# A nanobody against a diatom gamma carbonic anhydrase

The target is a gamma carbonic anhydrase from diatoms (Bacillariophyta). The site consists of one face of a helix and the loops beside it.

Target sequence: MVRKVGQSLDGLGSSMEVCKYKDRLVPSTRFVAVDGVTPTVDPLTAFVAPSASVIGDVTLGKNSSVWYGATVRGDVHKVSIGENTCVGDRAVIHVAKIQGDFPSVIGDNVTIGPGAIVHAATLKNSVVVGANAQVLDGSVVEQNSIIAAGAVVTPGTTVGEGQYWSGSPAKMVRKVSAEELASSAENTVETLELARMHHFETSKDHEQIQKDEEAYEDAMTRDPEYWQPDPNAKEEGDVLGQGSPGLIFDTVLTNPEEGLKLKQQRKAA

Starting nanobody, 114 residues: DVQLQESGGGLVQAGGSLRLSCAASGSDIPKYDVGWWRQAPGKEREFVARILPGFAINLADSVKGRFTISIDSAENTLALQMNRLKPEDTAVYYCFAFNKKVYWGQGTQVTVSS

Backbone model:
Amino acid sequence: MVRKVGQSLDGLGSSMEVCKYKDRLVPSTRFVAVDGVTPTVDPLTAFVAPSASVIGDVTLGKNSSVWYGATVRGDVHKVSIGENTCVGDRAVIHVAKIQGDFPSVIGDNVTIGPGAIVHAATLKNSVVVGANAQVLDGSVVEQNSIIAAGAVVTPGTTVGEGQYWSGSPAKMVRKVSAEELASSAENTVETLELARMHHFETSKDHEQIQKDEEAYEDAMTRDPEYWQPDPNAKEEGDVLGQGSPGLIFDTVLTNPEEGLKLKQQRKAA
Amino acid sequence: DVQLQESGGGLVQAGGSLRLSCAASGSDIPKYDVGWWRQAPGKEREFVARILPGFAINLADSVKGRFTISIDSAENTLALQMNRLKPEDTAVYYCFAFNKKVYWGQGTQVTVSS
């Protein structure tokens, strides 16, 4: 309480000092170089979340996505990720020198579930790794296979083509069904569409987001006495001729595609 | 509801070729999530080939370089061209299509003699 009054002059100095440190802080960086090796990310990658970490010698193919909190570390050995591959929320892909020098090689159309760990392993095309599953050093998962949620593929294990494995330690349970293969292919398309939506919303610059918020807050706090209603307005409060500015703002926040369409139509008019 | 009918099976010498066709009754063959599975005597049905969304081709390792899958839009059929056939390719071949669930054909016999 007393600090508020005494801070008017010293507070400016402290605020300026704090602002200088904020200006010196390293921005959140999704892509990190190690030993001069920067991740190679295809320009047509669908989405890399702001909170994801892609570090060192990593190749990321087109239409692939790395989701929130995921870590892809190519600092010890190369990590190669193909096309149309999804690295789910908080998943970890990396290599450490524990048992020989194996890279992590991940093919096309692979789904890596939330919280999964891929450590120095090869995932062939169209593999699904379930949520919180672990695929450990030197393992090879052949194409069209599924690793069940929570399963642990122990080091050096080969999961055969089109096999469904489960458990800790993981064992072959059955062959993957035609329905599972088709379903995972459809999920890849749905994930690509969702990734593009997230890419669009997370790519908005800070100034545009602030402008949208300030315009919304200004519209919601305006004193009616300062407003002169449009003489052609059909309803009270219809200042812009299209309903409340808050409704447009809410549409952008809750229905991104429709909201963007409305913003573009307003801008063009 | 898709009803699928295979044709083109038969007896062929090792090293020979066959072309299988799959036609749908009452509706068009989907352009993706379609493919072929096969079942040898005493074995489980195994994956052969499929067309993924985006028209990417996925082939079992045992048939890569020998089999080709395609859709013939003019004929509205799914085709499997099988070249350099081996006795191990002897099986009943099933066409499949996926639309919320998998639809199977009745199968066509392919026999490859030594």

Numbering is sequential along each chain and follows no antibody scheme. All structures are computer models, and every effect on binding is predicted from them rather than measured.

The target helix presents nonpolar A178, L181, A182, A185 and V189 among acidic E179, E186 and E190. The neighboring loops offer polar N109, S126, Q143 and N144, with acidic E142 and E161. Each step makes one or more swaps in the working design, the best nanobody so far.

## The margins of CDR3 and CDR2

Step 1, N99R in CDR3, makes the nanobody a far poorer predicted binder than the starting design. Binder N99 has no lasting contact with the target, and the arginine variant cannot be placed reliably, so contacts do not explain the loss. The swap is dropped.

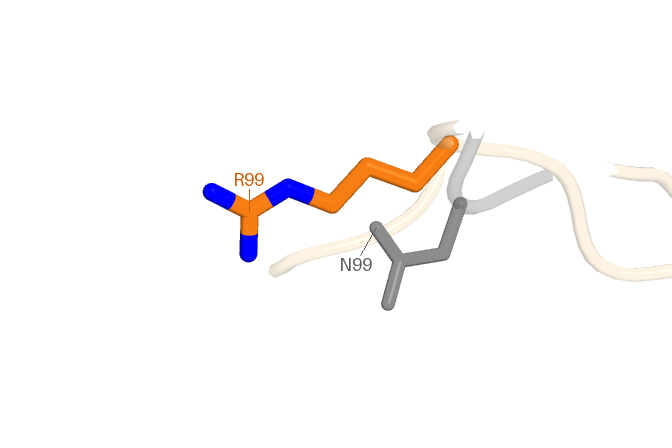
N99R laid onto the earlier pose, with the old side chain gray and the new one orange; target residues, blue in close-ups, are too distant to appear here. These views use one predicted model apiece and draw its polar contacts as dashes; the text goes by what most predictions agree on, which may be fewer bonds.

Step 2 puts A56S into CDR2 and greatly boosts predicted binding. Binder A56 makes no stable contact, whereas serine grazes target N109. A small hydroxyl may suit this polar edge, though so light a touch hardly accounts for the gain. A56S enters the working design.

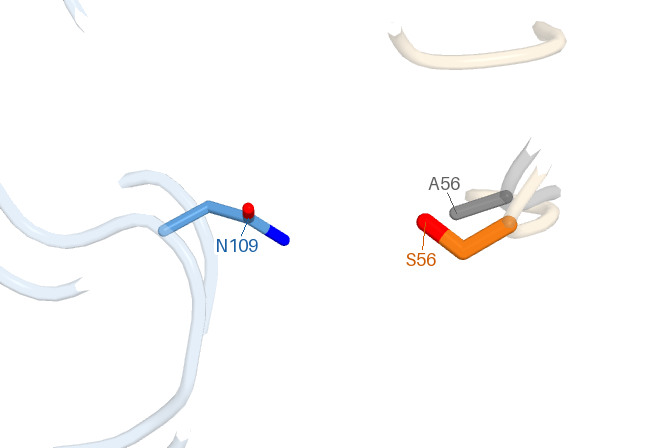
A56S beside target N109.

## The loops along the target helix

Step 3 combines L52Y and L59Q in CDR2 with V102F in CDR3, and the modelled complex weakens sharply. Beforehand, binder L52 brushes target N109, S126 and A185, the backbone of binder L59 hydrogen-bonds to target Q143, and binder V102 rests against target A178 and E179. The variant has no dependable placement and is discarded. The aromatic rings may crowd the interface, but no swap can be singled out.

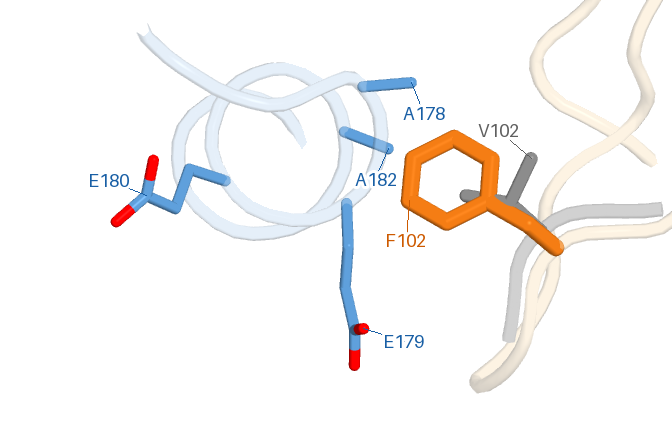
V102F laid onto the earlier pose, near target A178, E179, E180 and A182.

In step 4, the CDR2 variant P53L shows much poorer predicted binding. Binder P53 lies against target A185 and V189; with leucine, the binding geometry becomes uncertain. In this version of the nanobody, proline's compact ring may help seat the loop, and it stays.

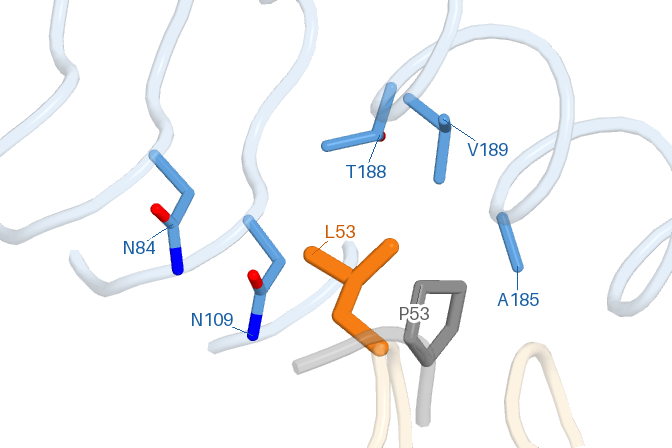
P53L with target N84, N109, A185, T188 and V189.

The computed effect of step 5, K100R in CDR3, is strongly detrimental. Binder K100 has no regular partner on the target and arginine preserves its charge, yet no convincing complex emerges. The contacts offer no explanation, and lysine is retained.

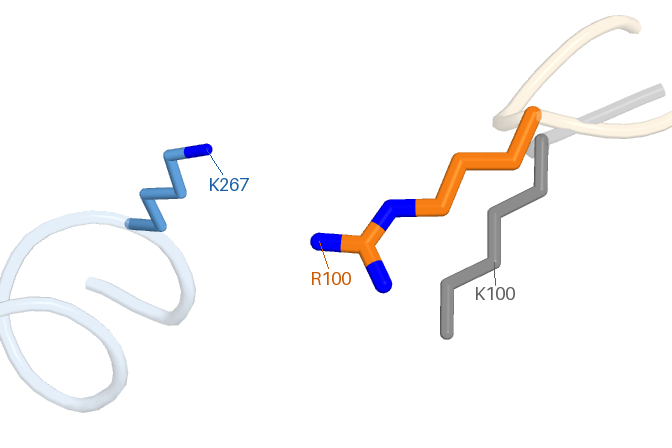
K100R laid onto the earlier pose, near target K267.

Relative to the working design, step 6, with D33E in CDR1 and R50M and L59V in CDR2, gives a far poorer predicted binder. Binder D33 sits against the like-charged target E186, and binder L59 bonds to target Q143 through its backbone. Binder R50 lies on target L181 and hydrogen-bonds to its backbone and to target N144. Glutamate keeps the negative charge and methionine cannot donate those bonds, so either could contribute. The variant finds no clear orientation and is set aside.

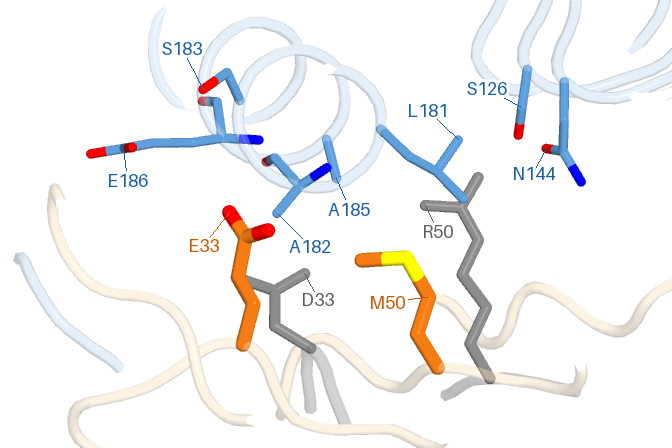
D33E and R50M with target residues including S126, N144, L181 and E186.

Step 7 swaps in N99R again, now alongside S56, and severely impairs predicted binding. As before, binder N99 has no persistent contact to lose, and the variant's position is unresolved. The working design still carries only A56S.

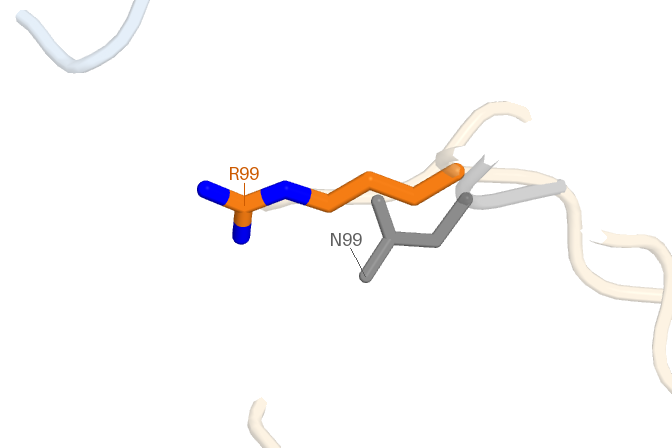
N99R laid onto the earlier pose, with no target residue near enough to draw.

Step 8 joins D33N in CDR1 with F98S and V102L in CDR3, and the modelled complex strengthens. Binder N33 only skims target A182, A185 and E186, and no longer sets a negative charge beside that glutamate. Where binder F98 leans on target A182 and E186, serine instead hydrogen-bonds to E186, as does the backbone of binder K100. Binder L102 keeps valine's contacts with target A178 and E179. A friendlier setting for the glutamate is a plausible reason, though the credit cannot be divided. All three swaps are carried forward.

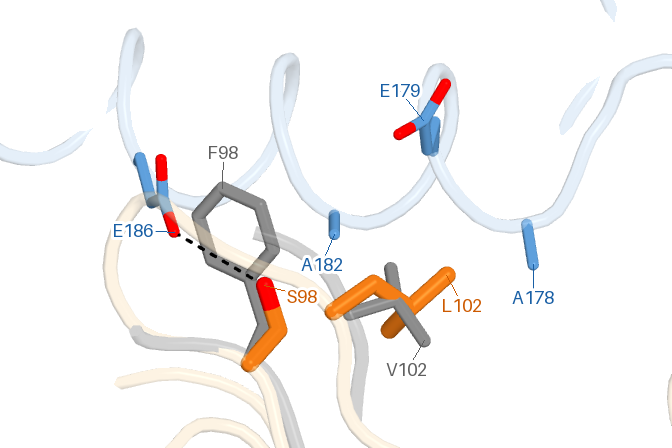
V102L and F98S, with the old binder laid onto the new pose, beside target A178, E179, A182 and E186.

## The polar loops and target E186

In step 9, the variant with N33Y in CDR1 and F55L and N58D in CDR2 shows much poorer predicted binding. Binder Y33 covers target A185, E186 and V189, while position 55 remains without a partner. Binder N58 hydrogen-bonds to target Q143 and N144, but aspartate bonds to target S126 instead. Binder D61 also loses its bond to target Q143, although binder S56 gains one to target N109. An amide both donates and accepts hydrogen bonds, whereas a carboxylate only accepts, which may unsettle this network. None of the swaps is tested alone or kept.

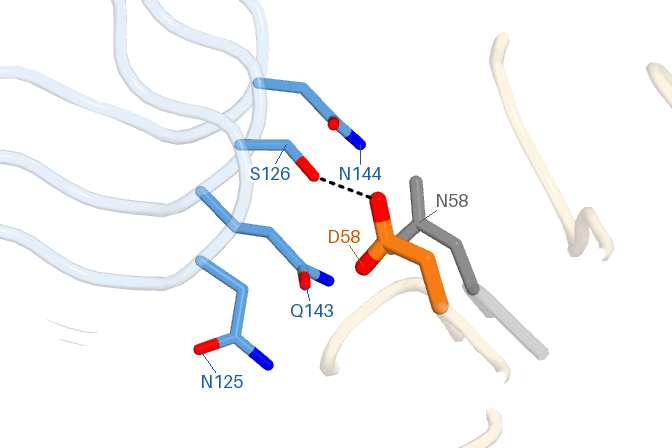
N58D among target N125, S126, Q143 and N144.

The predicted effect of step 10, S98T in CDR3, is strongly unfavorable. Threonine preserves the hydrogen bond to target E186 and adds contact with target A182, so the contacts do not explain the result. Its extra methyl group may fit awkwardly against the helix. Serine stays.

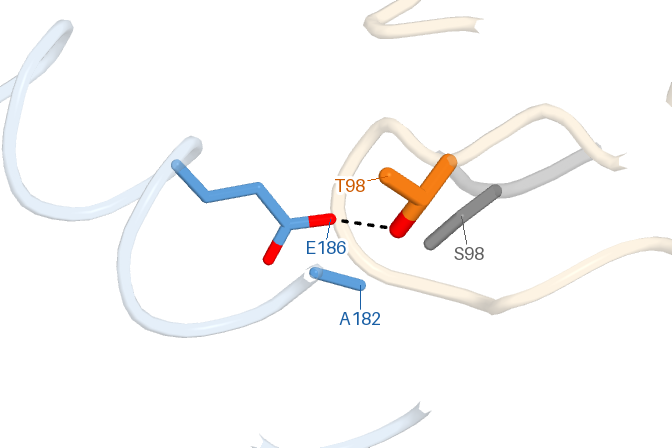
S98T beside target A182 and E186.

Step 11 returns to N99R and gives a predicted binder about equivalent to the working design. Binder N99 now grazes target E186, and R99 hydrogen-bonds to it through the backbone, which requires no arginine side chain. The contrast with steps 1 and 7 suggests that this swap's cost depends on the surrounding sequence. It is not adopted.

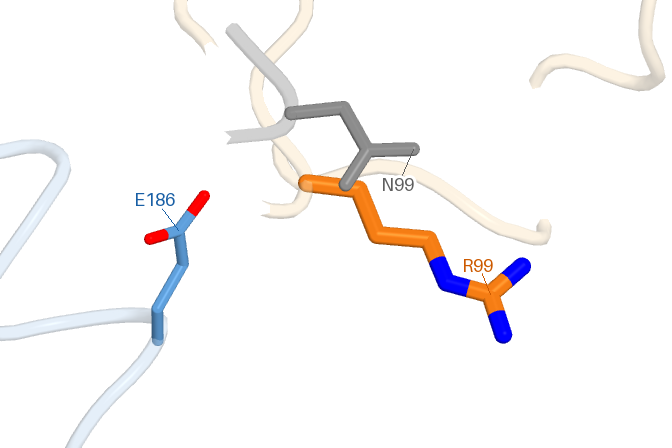
N99R beside target E186.

## CDR2 and its neighbors

Step 12 introduces N33Y in CDR1 with L52I and G54L in CDR2, and greatly impairs predicted binding. Binder Y33 again lies over target A185, E186 and V189, binder I52 presses on target A185, and position 54 stays unengaged. The nanobody shifts, however: its R50 loses the bond to target N144 and the packing against target L181, and its P53 leaves target V189. Both Y33 variants fare badly, hinting that bulk is unwelcome there, but each carries other swaps. The working design is unchanged.

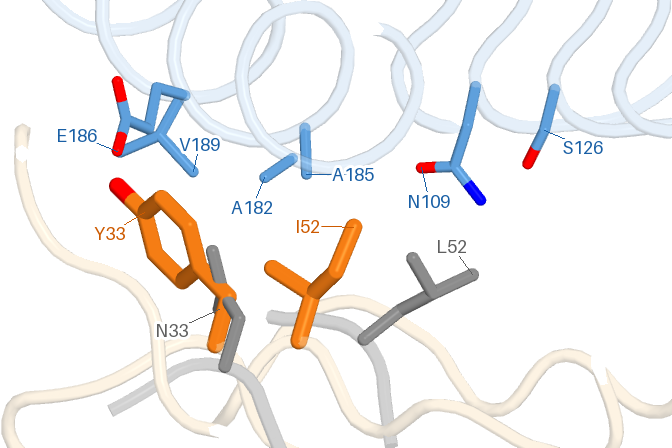
N33Y and L52I with target N109, S126, A182, A185, E186 and V189.

In step 13, with P30R in CDR1 and P53L and L59Q in CDR2, the modelled complex holds about as well as before. Binder position 30 makes no sustained contact either way, and binder L53 meets target V189 more lightly than proline does. Binder Q59 retains the bond to target Q143, as befits a backbone interaction. The set is not retained.

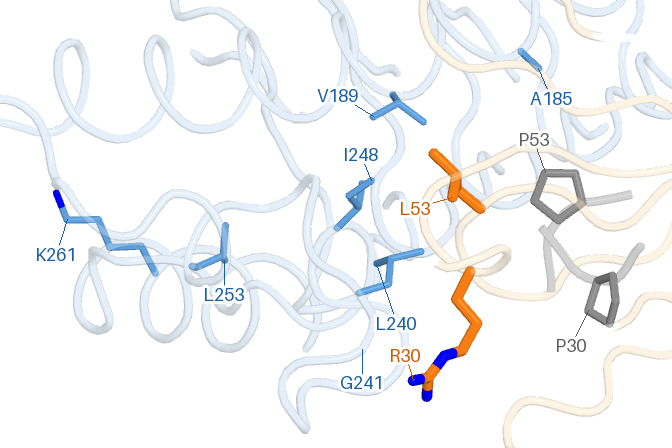
P53L and P30R with target residues including A185, V189, L240 and I248.

In step 14, the variant with G54D and F55H in CDR2 and K100H in CDR3 shows far poorer predicted binding. Of the residues replaced, only binder K100 engages the target, through its backbone bond to target E186. Losing glycine might restrict the CDR2 turn, but without a trustworthy placement the cause remains open. The swaps are dropped.

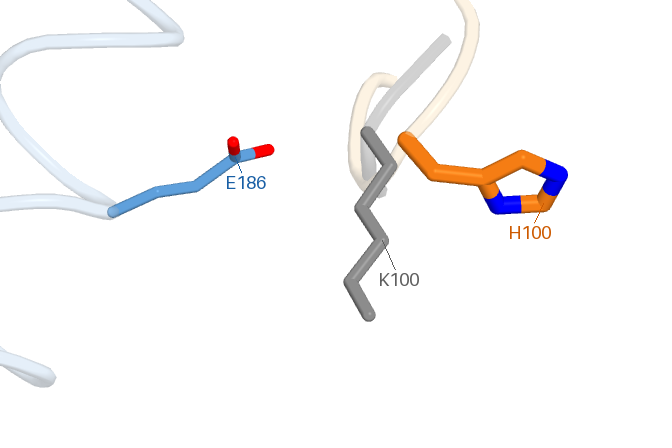
K100H laid onto the earlier pose, near target E186.

Step 15 combines P53L and F55G in CDR2 with K101N in CDR3, and the predicted effect is favorable. Binder L53 only brushes target V189, and positions 55 and 101 have no stable contacts before or after. Binder L102 gains contact with target A182, but binder R50 stops packing against target L181, and binder S98 and K100 lose their bonds to target E186. These exchanges do not readily explain the gain. Glycine may let the loop accommodate leucine, although step 13 tolerates P53L without it. All three swaps join the working design.

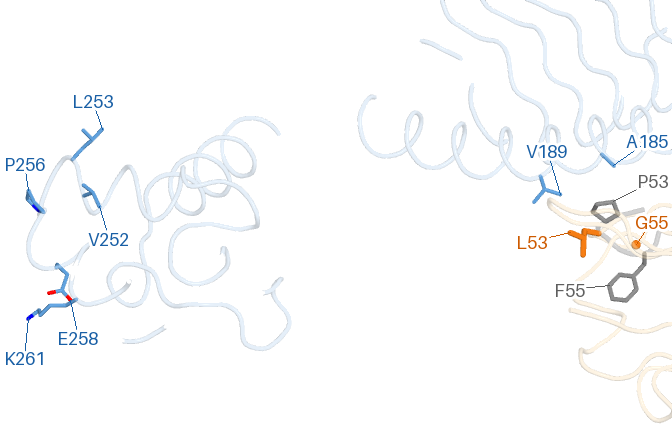
P53L and F55G with target residues including A185, V189, V252 and L253.

Step 16, R50G in CDR2, makes the nanobody a far poorer predicted binder. Binder R50 bridges the loops and helix, hydrogen-bonding to target S126, N144 and the backbone of L181; glycine reaches none of them. Binder N58 also loses its bonds to target Q143 and N144, and binder L102 leaves target E179. New contacts from binder N33, L53 and S56 to target A185, N84 and D108, respectively, do not compensate. Arginine appears to organize this region and is retained.

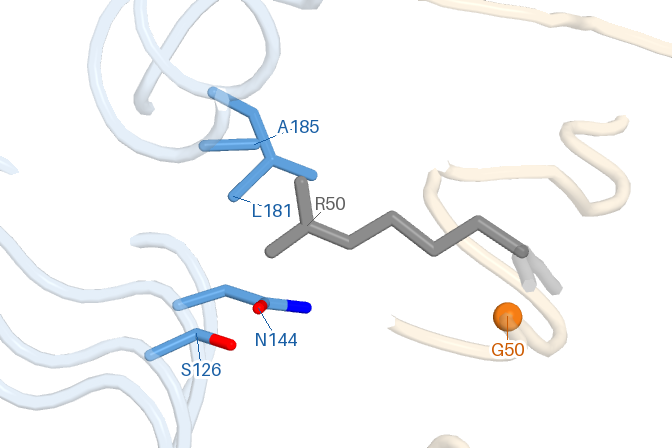
R50G with target S126, N144, L181 and A185.

## The whole interface

The best design comes from step 15 and carries D33N, P53L, F55G, A56S, F98S, K101N and V102L. It is predicted to bind far better than the starting nanobody, and its interface is modelled with confidence.

Final sequence: DVQLQESGGGLVQAGGSLRLSCAASGSDIPKYNVGWWRQAPGKEREFVARILLGGSINLADSVKGRFTISIDSAENTLALQMNRLKPEDTAVYYCFASNKNLYWGQGTQVTVSS

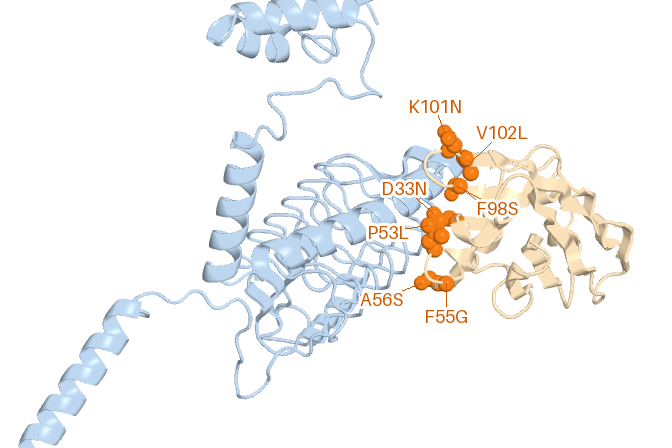
The final complex, with the target pale blue, the binder pale orange and side chains that differ from the start as orange spheres.

The predictions favor a binder that covers the helix with nonpolar side chains and meets the loops with hydrogen bonds. Binder W37, F47 and W104, never varied here, together cover target S177, A178 and L181, while aliphatic binder L102 rests on target A178, E179 and A182. At the loops, arginine at binder position 50 has the clearest support. It is accompanied by an amide at 58 facing target Q143 and N144, leucine at 52 against target N109, and bonds to target Q143 from binder D61 and the backbone of 59.

The predictions also favor serine at binder position 56, serine over threonine at 98 and, as part of a group of swaps, neutral asparagine at 33 near target E186. They argue against removing binder R50 and, less directly, against an acid at 58 or aromatic bulk at 33, 52 and 102. Arginine at 99 or 100 brings no predicted benefit, and leucine at 53 is favored only in company with other changes, so loop swaps are best judged in the sequence that will carry them.